The target is an ArsR family transcriptional regulator from Planctomycetota.

Target sequence: MSKTTSDSSKKIDTRRHAMMFAALGDDTRLKILVKLRSGTPQSIKQLSADLPVTRQAVTRHLRVLEEANFVAQEIHGRERRFVACSEAISEAHDVLNVIAQQWEDALVRLKSFAERK

Starting minibinder sequence: SSEESRLTKEIIAQFKIMKSLMEKLDELIEEFRESEDPEERRELVRILIEILEEFRKAFKKLIEALRRL

Predicted starting complex, target first:
Amino acid sequence: MSKTTSDSSKKIDTRRHAMMFAALGDDTRLKILVKLRSGTPQSIKQLSADLPVTRQAVTRHLRVLEEANFVAQEIHGRERRFVACSEAISEAHDVLNVIAQQWEDALVRLKSFAERK
Amino acid sequence: SSEESRLTKEIIAQFKIMKSLMEKLDELIEEFRESEDPEERRELVRILIEILEEFRKAFKKLIEALRRL
Repeated sequence: MSKTTSDSSKKIDTRRHAMMFAALGDDTRLKILVKLRSGTPQSIKQLSADLPVTRQAVTRHLRVLEEANFVAQEIHGRERRFVACSEAISEAHDVLNVIAQQWEDALVRLKSFAERK
Repeated sequence: SSEESRLTKEIIAQFKIMKSLMEKLDELIEEFRESEDPEERRELVRILIEILEEFRKAFKKLIEALRRL
């Protein structure tokens, strides 16, 4: 008995893209990603040091970023550290470029229509 | 650093611009649906195109800023 999972995969992909862009729409989360771009794993304490928010807020932001696959957790002894996932950032960039091309094509057609007599 | 702060502020600014433009599009679409004057409808289409062009500019800036992230 086999199940067809293709529809589920499509819905997950759509939800994933929405999660990606929602995750990027916050100034604090973007600053966290910038701090992590060096590749050095950082703890919540280290990430919080230069941010005007509580450690609890940083924890919530990291959960959002992790759910969107922008960061990954590593265990160093008893300490949780986080690293950026460059693949997710590349994926977001690729998706935006595809959308931008579709938009440009549609805009060209709209302009041609509007210029018709 | 100040460069990093500019990058994050740029990304957020483009999201805000895009949101504002979508609100204007919603208003314009309602005006278009209510209009029956052909000349008014053509003017509304011209305004729609201008808003969509501004949206495209913001979208491209967002893409470029994300690439640098």

Every structure and binding outcome here is a computed prediction, not a measurement.

Does mutating the binder from V to M at position 45, L to W at 52 and L to A at 69 affect predicted binding at all? V45 grazes target A114, L52 rests against W103 and L107, and the L69 backbone hydrogen-bonds to R37.

Result: Yes, it weakens predicted binding, so the starting design remains the current lead. The mutant cannot be placed reliably, though tryptophan may crowd target W103.

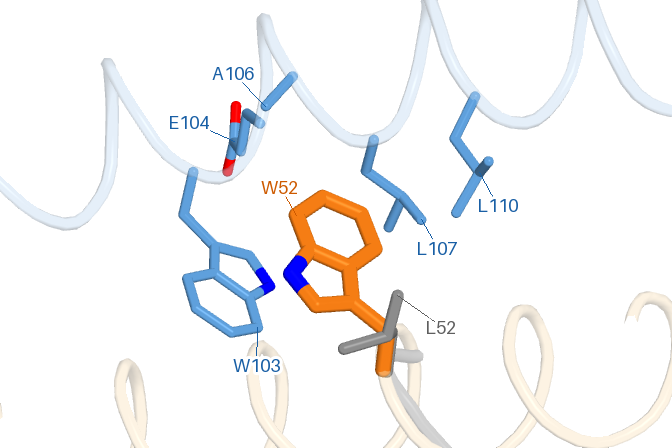
L to W at position 52, overlaid on the earlier pose near target W103, L107 and L110, with the old side chain gray, the new one orange and target residues blue. In every panel, a dashed line is a polar contact in that particular model; only those that persist from model to model count as bonds in the text.

Imagine a mutant differing from the current lead only by L to F at position 66 and R to N at 68. L66 touches target L24 and H93, and the R68 backbone hydrogen-bonds to R37. How would predicted affinity compare?

Result: Predicted affinity is lower. With no dependable model of the complex, neither mutation can be singled out.

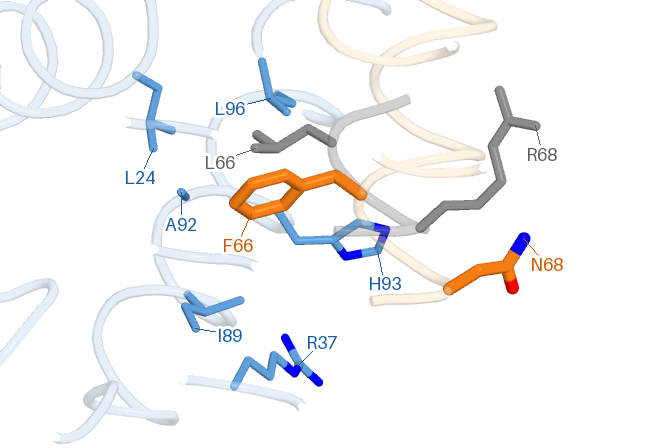
L to F at position 66 and R to N at 68, near target L24, R37 and H93.

If only predicted improvements are worth making, do E to I at position 53 and L to D at 69 qualify? E53 contacts target L107 and salt-bridges to K111, while the L69 backbone bonds to R37.

Result: They don't; predicted binding goes down. The mutant's position is too uncertain to show why.

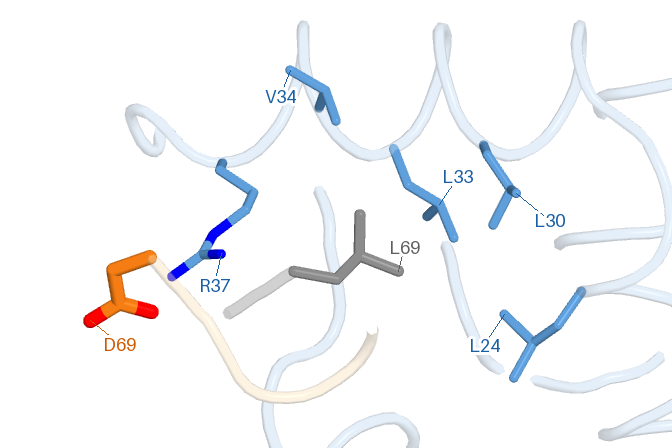
L to D at position 69, overlaid on the earlier pose near target V34 and R37.

Do T to K at position 8 and R to N at 67 make a weaker predicted binder? T8 hydrogen-bonds to target D27 and touches L30 and K31, while R67 leans on target H93.

Result: Yes, it is predicted to be weaker, and no clear binding mode emerges. A long, positive lysine may sit poorly beside target L30 and K31.

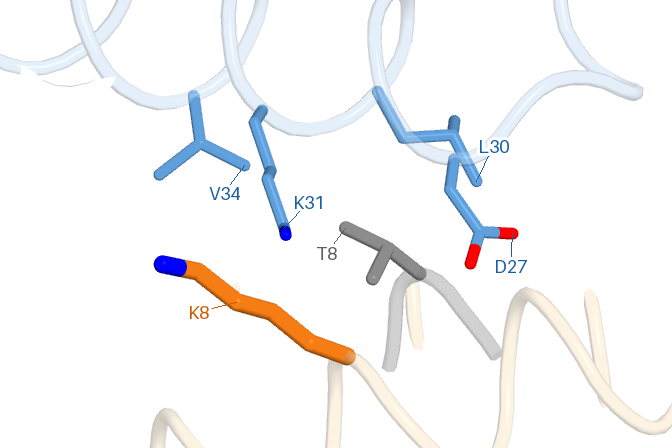
T to K at position 8, near target D27, L30 and K31.

Does the mutant with T to V at position 8 and F to I at 55 enhance predicted binding? T8 meets target D27, L30 and K31, and F55 lies against target W103.

Result: Yes, predicted binding is enhanced, and this becomes the current lead. V8 keeps those neighbors without the hydrogen bond, and I55 still meets W103. Binder E4 gains a salt bridge to target R37, which loses its bond to binder L69. Valine, shaped like threonine but nonpolar, may better suit target L30, although either mutation could be responsible.

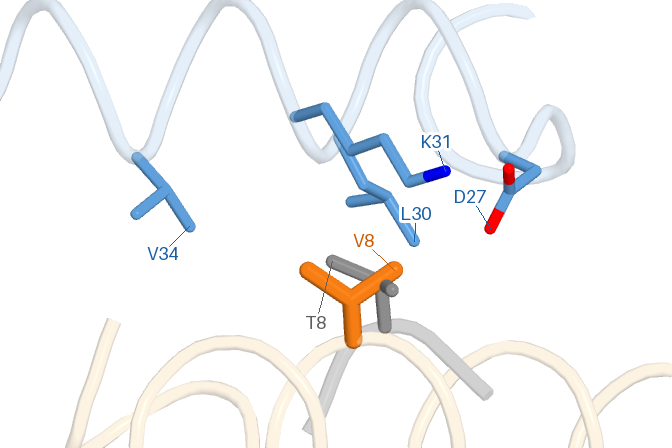
T to V at position 8, near target D27, L30 and K31.

Do R to K at position 56, F to Y at 59 and L to V at 62 do anything to predicted binding? R56 salt-bridges to target E104, F59 covers target L96, I99, A100 and W103, and L62 touches L96.

Result: Yes, they greatly weaken predicted binding, leaving no trustworthy structure. One possible cost is burying tyrosine's hydroxyl in a nonpolar patch.

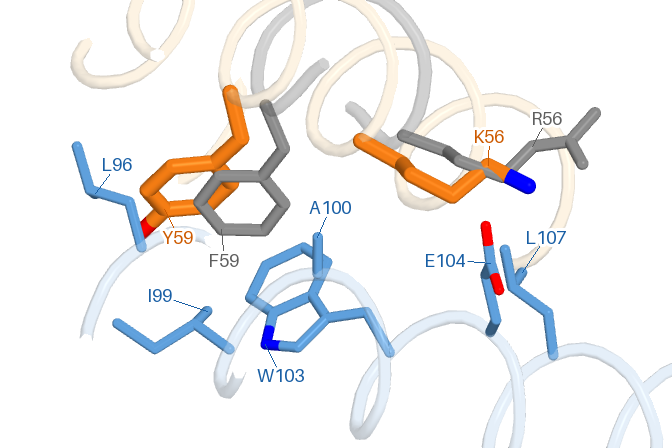
F to Y at position 59 and R to K at 56, near target L96, W103 and E104.

Suppose the current lead takes E to D at position 4, I to M at 12 and L to F at 66. E4 touches target V34 and salt-bridges to R37, I12 meets target G25, D26, D27 and L30, and L66 contacts target L96. How would modelled affinity compare?

Result: Modelled affinity is higher, making this the current lead. D4 preserves the salt bridge, M12 keeps the same partners, and F66 spreads across target F21, L24, A92, H93 and L96. The ring plausibly fills this largely hydrophobic site better. It lost earlier alongside N68, so the accompanying residues seem to matter.

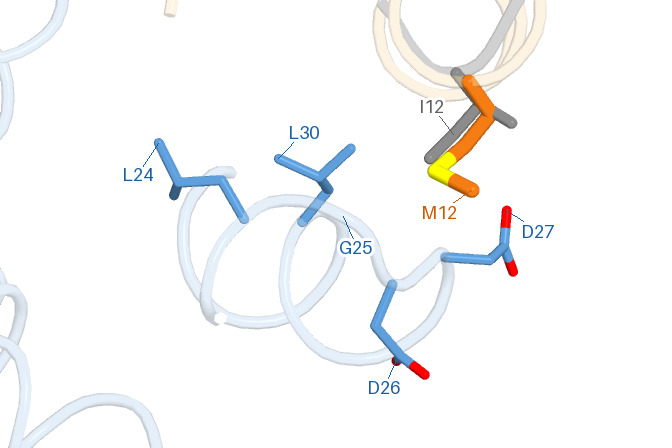
I to M at position 12, near target G25, D26, D27 and L30.

On a budget reserved for predicted gains, do I to Q at position 11 and L to Y at 62 earn a place? I11 sits against target L30, and L62 only brushes target L96.

Result: They don't; predicted binding drops sharply. No reliable complex is available, but polar glutamine is probably a poor partner for L30.

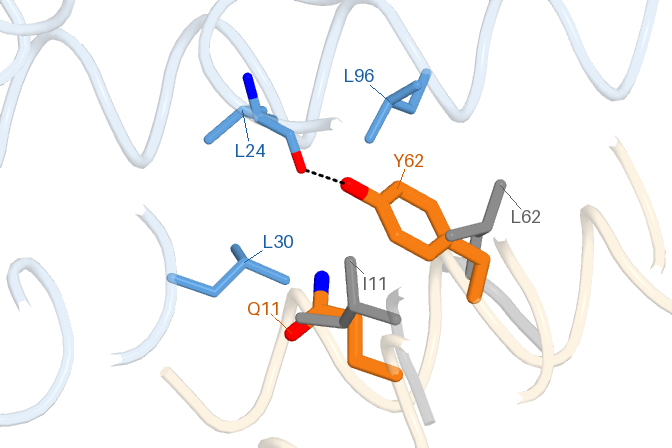
L to Y at position 62 and I to Q at 11, near target L24, L30 and L96.

Do F to L at position 15 and L to F at 69 weaken expected binding? F15 contacts target G25, and L69 contacts target I89.

Result: Yes, expected binding is weaker. F69 adds target L33 and V34, but L15 only skims L24 and G25, and binder F66 loses target F21. These losses may outweigh the gain at the binder's tip.

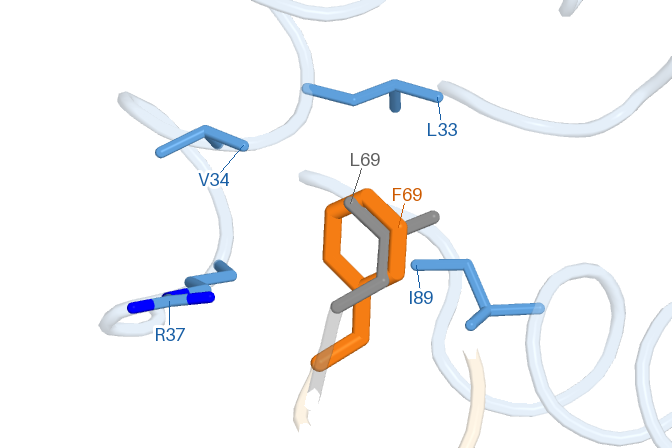
L to F at position 69, near target L33, V34 and I89.

Is computed binding enhanced by I to V at position 49 and L to Y at 62? I49 rests on target L110 and K111, while L62 hardly reaches target L96.

Result: No, computed binding is reduced. V49 retains both partners and Y62 settles against L96, but binder F59 loses target W103 and binder F66 loses target F21. Bulky tyrosine may displace its neighbors, or valine may fill its space less well.

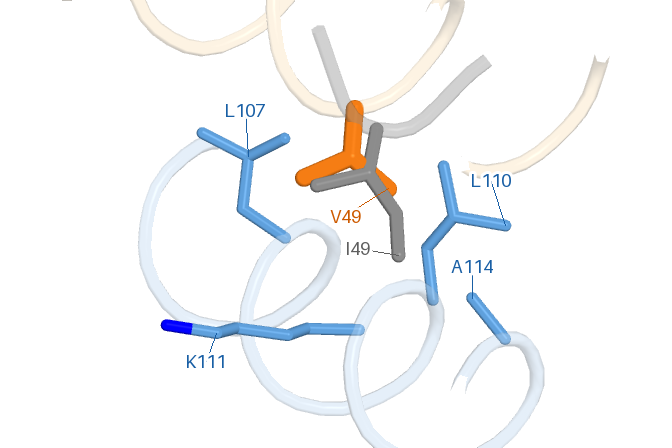
I to V at position 49, near target L110 and K111.

Do I to L at position 11 and L to Y at 69 alter predicted binding at all? I11 touches target L30, and L69 touches target I89.

Result: Yes, predicted binding weakens. L11 keeps L30, and Y69 adds contacts, including a hydrogen bond to the target's L33 backbone. However, binder V8 leaves L30 and binder M12 leaves G25 and D26, suggesting that the first helix sits less snugly.

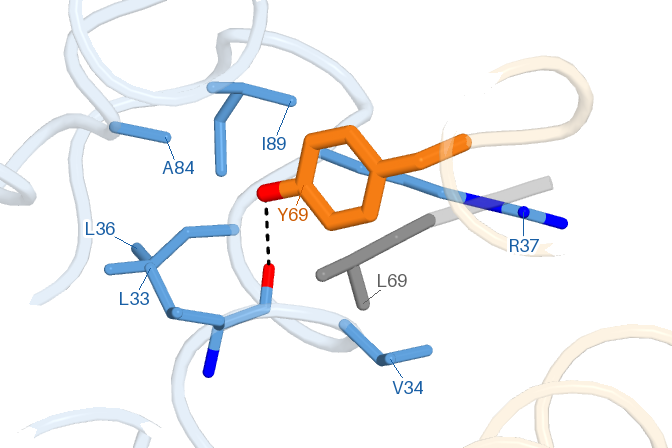
L to Y at position 69, near target L33, R37 and I89.

Picture the current lead with V to N at position 8, R to F at 56 and L to W at 62. V8 contacts target L30, K31 and V34, R56 touches target L107 and salt-bridges to E104, and L62 grazes target L96. Where would predicted affinity stand?

Result: Predicted affinity is far lower, and the bound arrangement is unresolved. Phenylalanine cannot keep the salt bridge, and polar N8 or bulky W62 could add to the cost.

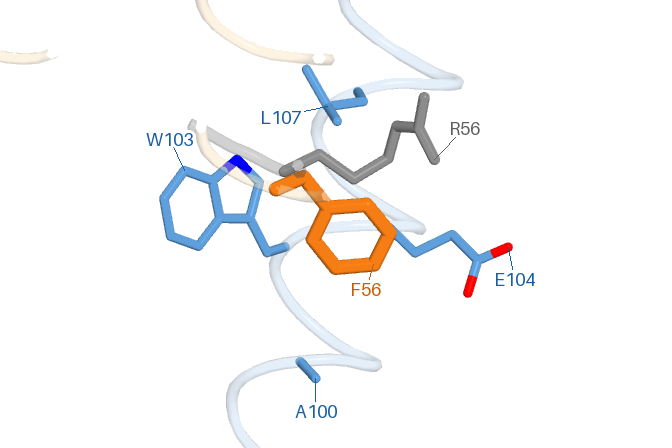
R to F at position 56, near target W103, E104 and L107.

If a mutant must improve modelled binding, does one with E to K at position 53 and F to M at 59 qualify? E53 touches target L107 and salt-bridges to K111, while F59 contacts target L96, I99, A100 and W103.

Result: It qualifies; modelled binding rises greatly, and it becomes the current lead. M59 keeps L96, I99 and A100 but leaves W103, which binder L25 now meets. Binder V45 and L52 gain target F113 and L110, respectively. K53 still touches L107 but sits near the like-charged K111. Flexible methionine may let the helices settle well enough to offset that repulsion, though neither mutation is tested alone.

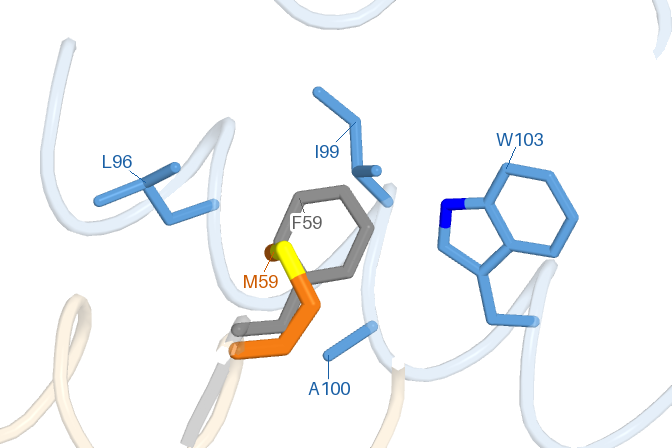
F to M at position 59, near target L96, I99, A100 and W103.

Is the binder predicted to be weaker with I to L at position 11, I to V at 49 and L to R at 52? I11 meets target L30, I49 meets target L110 and K111, and L52 nestles among target W103, L107 and L110.

Result: Yes, much weaker in the prediction. L11 keeps L30, but V49 has no consistent partner and R52 retains only L107. A charge in this hydrophobic patch is a likely cause, though the other two mutations also appeared in earlier losing mutants.

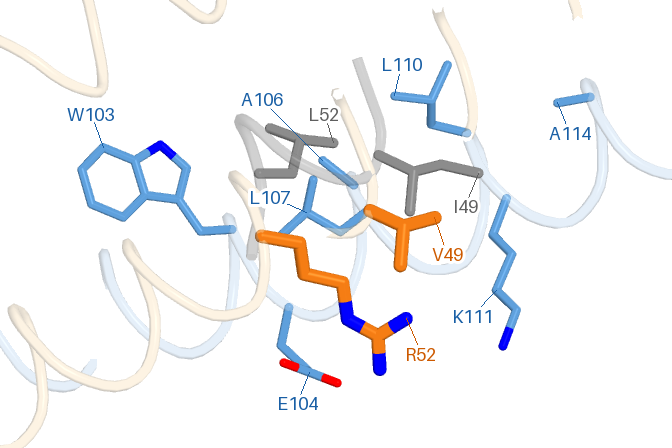
L to R at position 52 and I to V at 49, near target W103, L107 and L110.

Does the mutant with V to I at position 8 and V to S at 45 enhance expected binding? V8 contacts target D27, L30 and K31, and V45 contacts target L110, F113 and A114.

Result: No, it greatly reduces expected binding. I8 trades D27 for V34, while S45 holds only A114. Small, polar serine probably leaves L110 and F113 poorly covered.

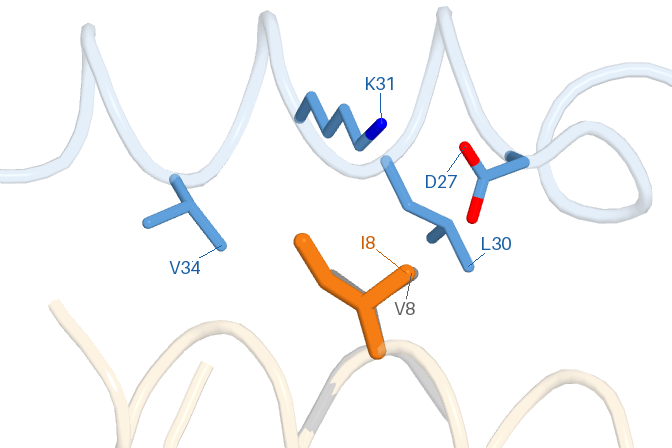
V to I at position 8, near target D27, L30, K31 and V34.

Do M to E at position 22 and F to Y at 32 make any difference to predicted binding? M22 lies against target W103, and F32 has no lasting target contact.

Result: Yes, they strengthen predicted binding, and this becomes the current lead. E22 keeps W103 and hydrogen-bonds to the target's M1 backbone, while Y32 reaches target F113. Either could help, although a bond to a potentially mobile chain end deserves caution.

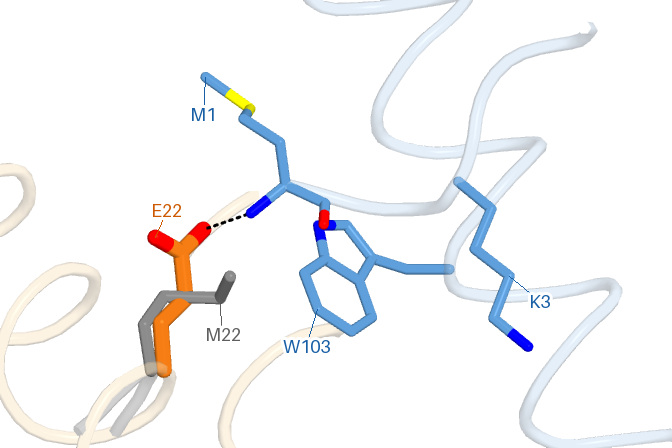
M to E at position 22, near target M1, K3 and W103.

That mutant is the best overall, with a confidently modelled interface and far better predicted binding than the start. It carries the new residues D4, V8, M12, E22, Y32, K53, I55, M59 and F66.

Final sequence: SSEDSRLVKEIMAQFKIMKSLEEKLDELIEEYRESEDPEERRELVRILIEILKEIRKAMKKLIEAFRRL

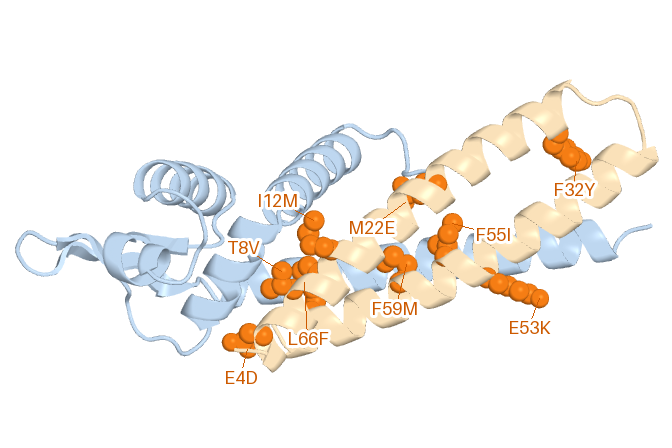
The whole final complex, with the target pale blue, the binder pale orange and side chains that differ from the start as orange spheres.

The predictions favor a mostly hydrophobic binder face, though mutations always came in groups, so individual preferences are inferred. On the binder's first helix, they favor compact V8 and nonpolar I11 and M12 around target L30, with aromatic F15 by target G25 and Y32 by target F113. On the second, they favor aliphatic V45, I49, L52 and I55 along the target stretch from W103 to A114, flexible M59 against target L96, I99 and A100, and aromatic F66 among target F21, L24 and H93.

Favored polar links are an acid at binder position 4 for target R37, arginine at 56 for target E104 and perhaps glutamate at 22 for target M1, whereas the salt bridge from position 53 appears dispensable. The predictions disfavor polar or charged replacements at binder positions 8, 11, 45 and 52, and large rings at 62 and 69, where added contacts come with losses elsewhere.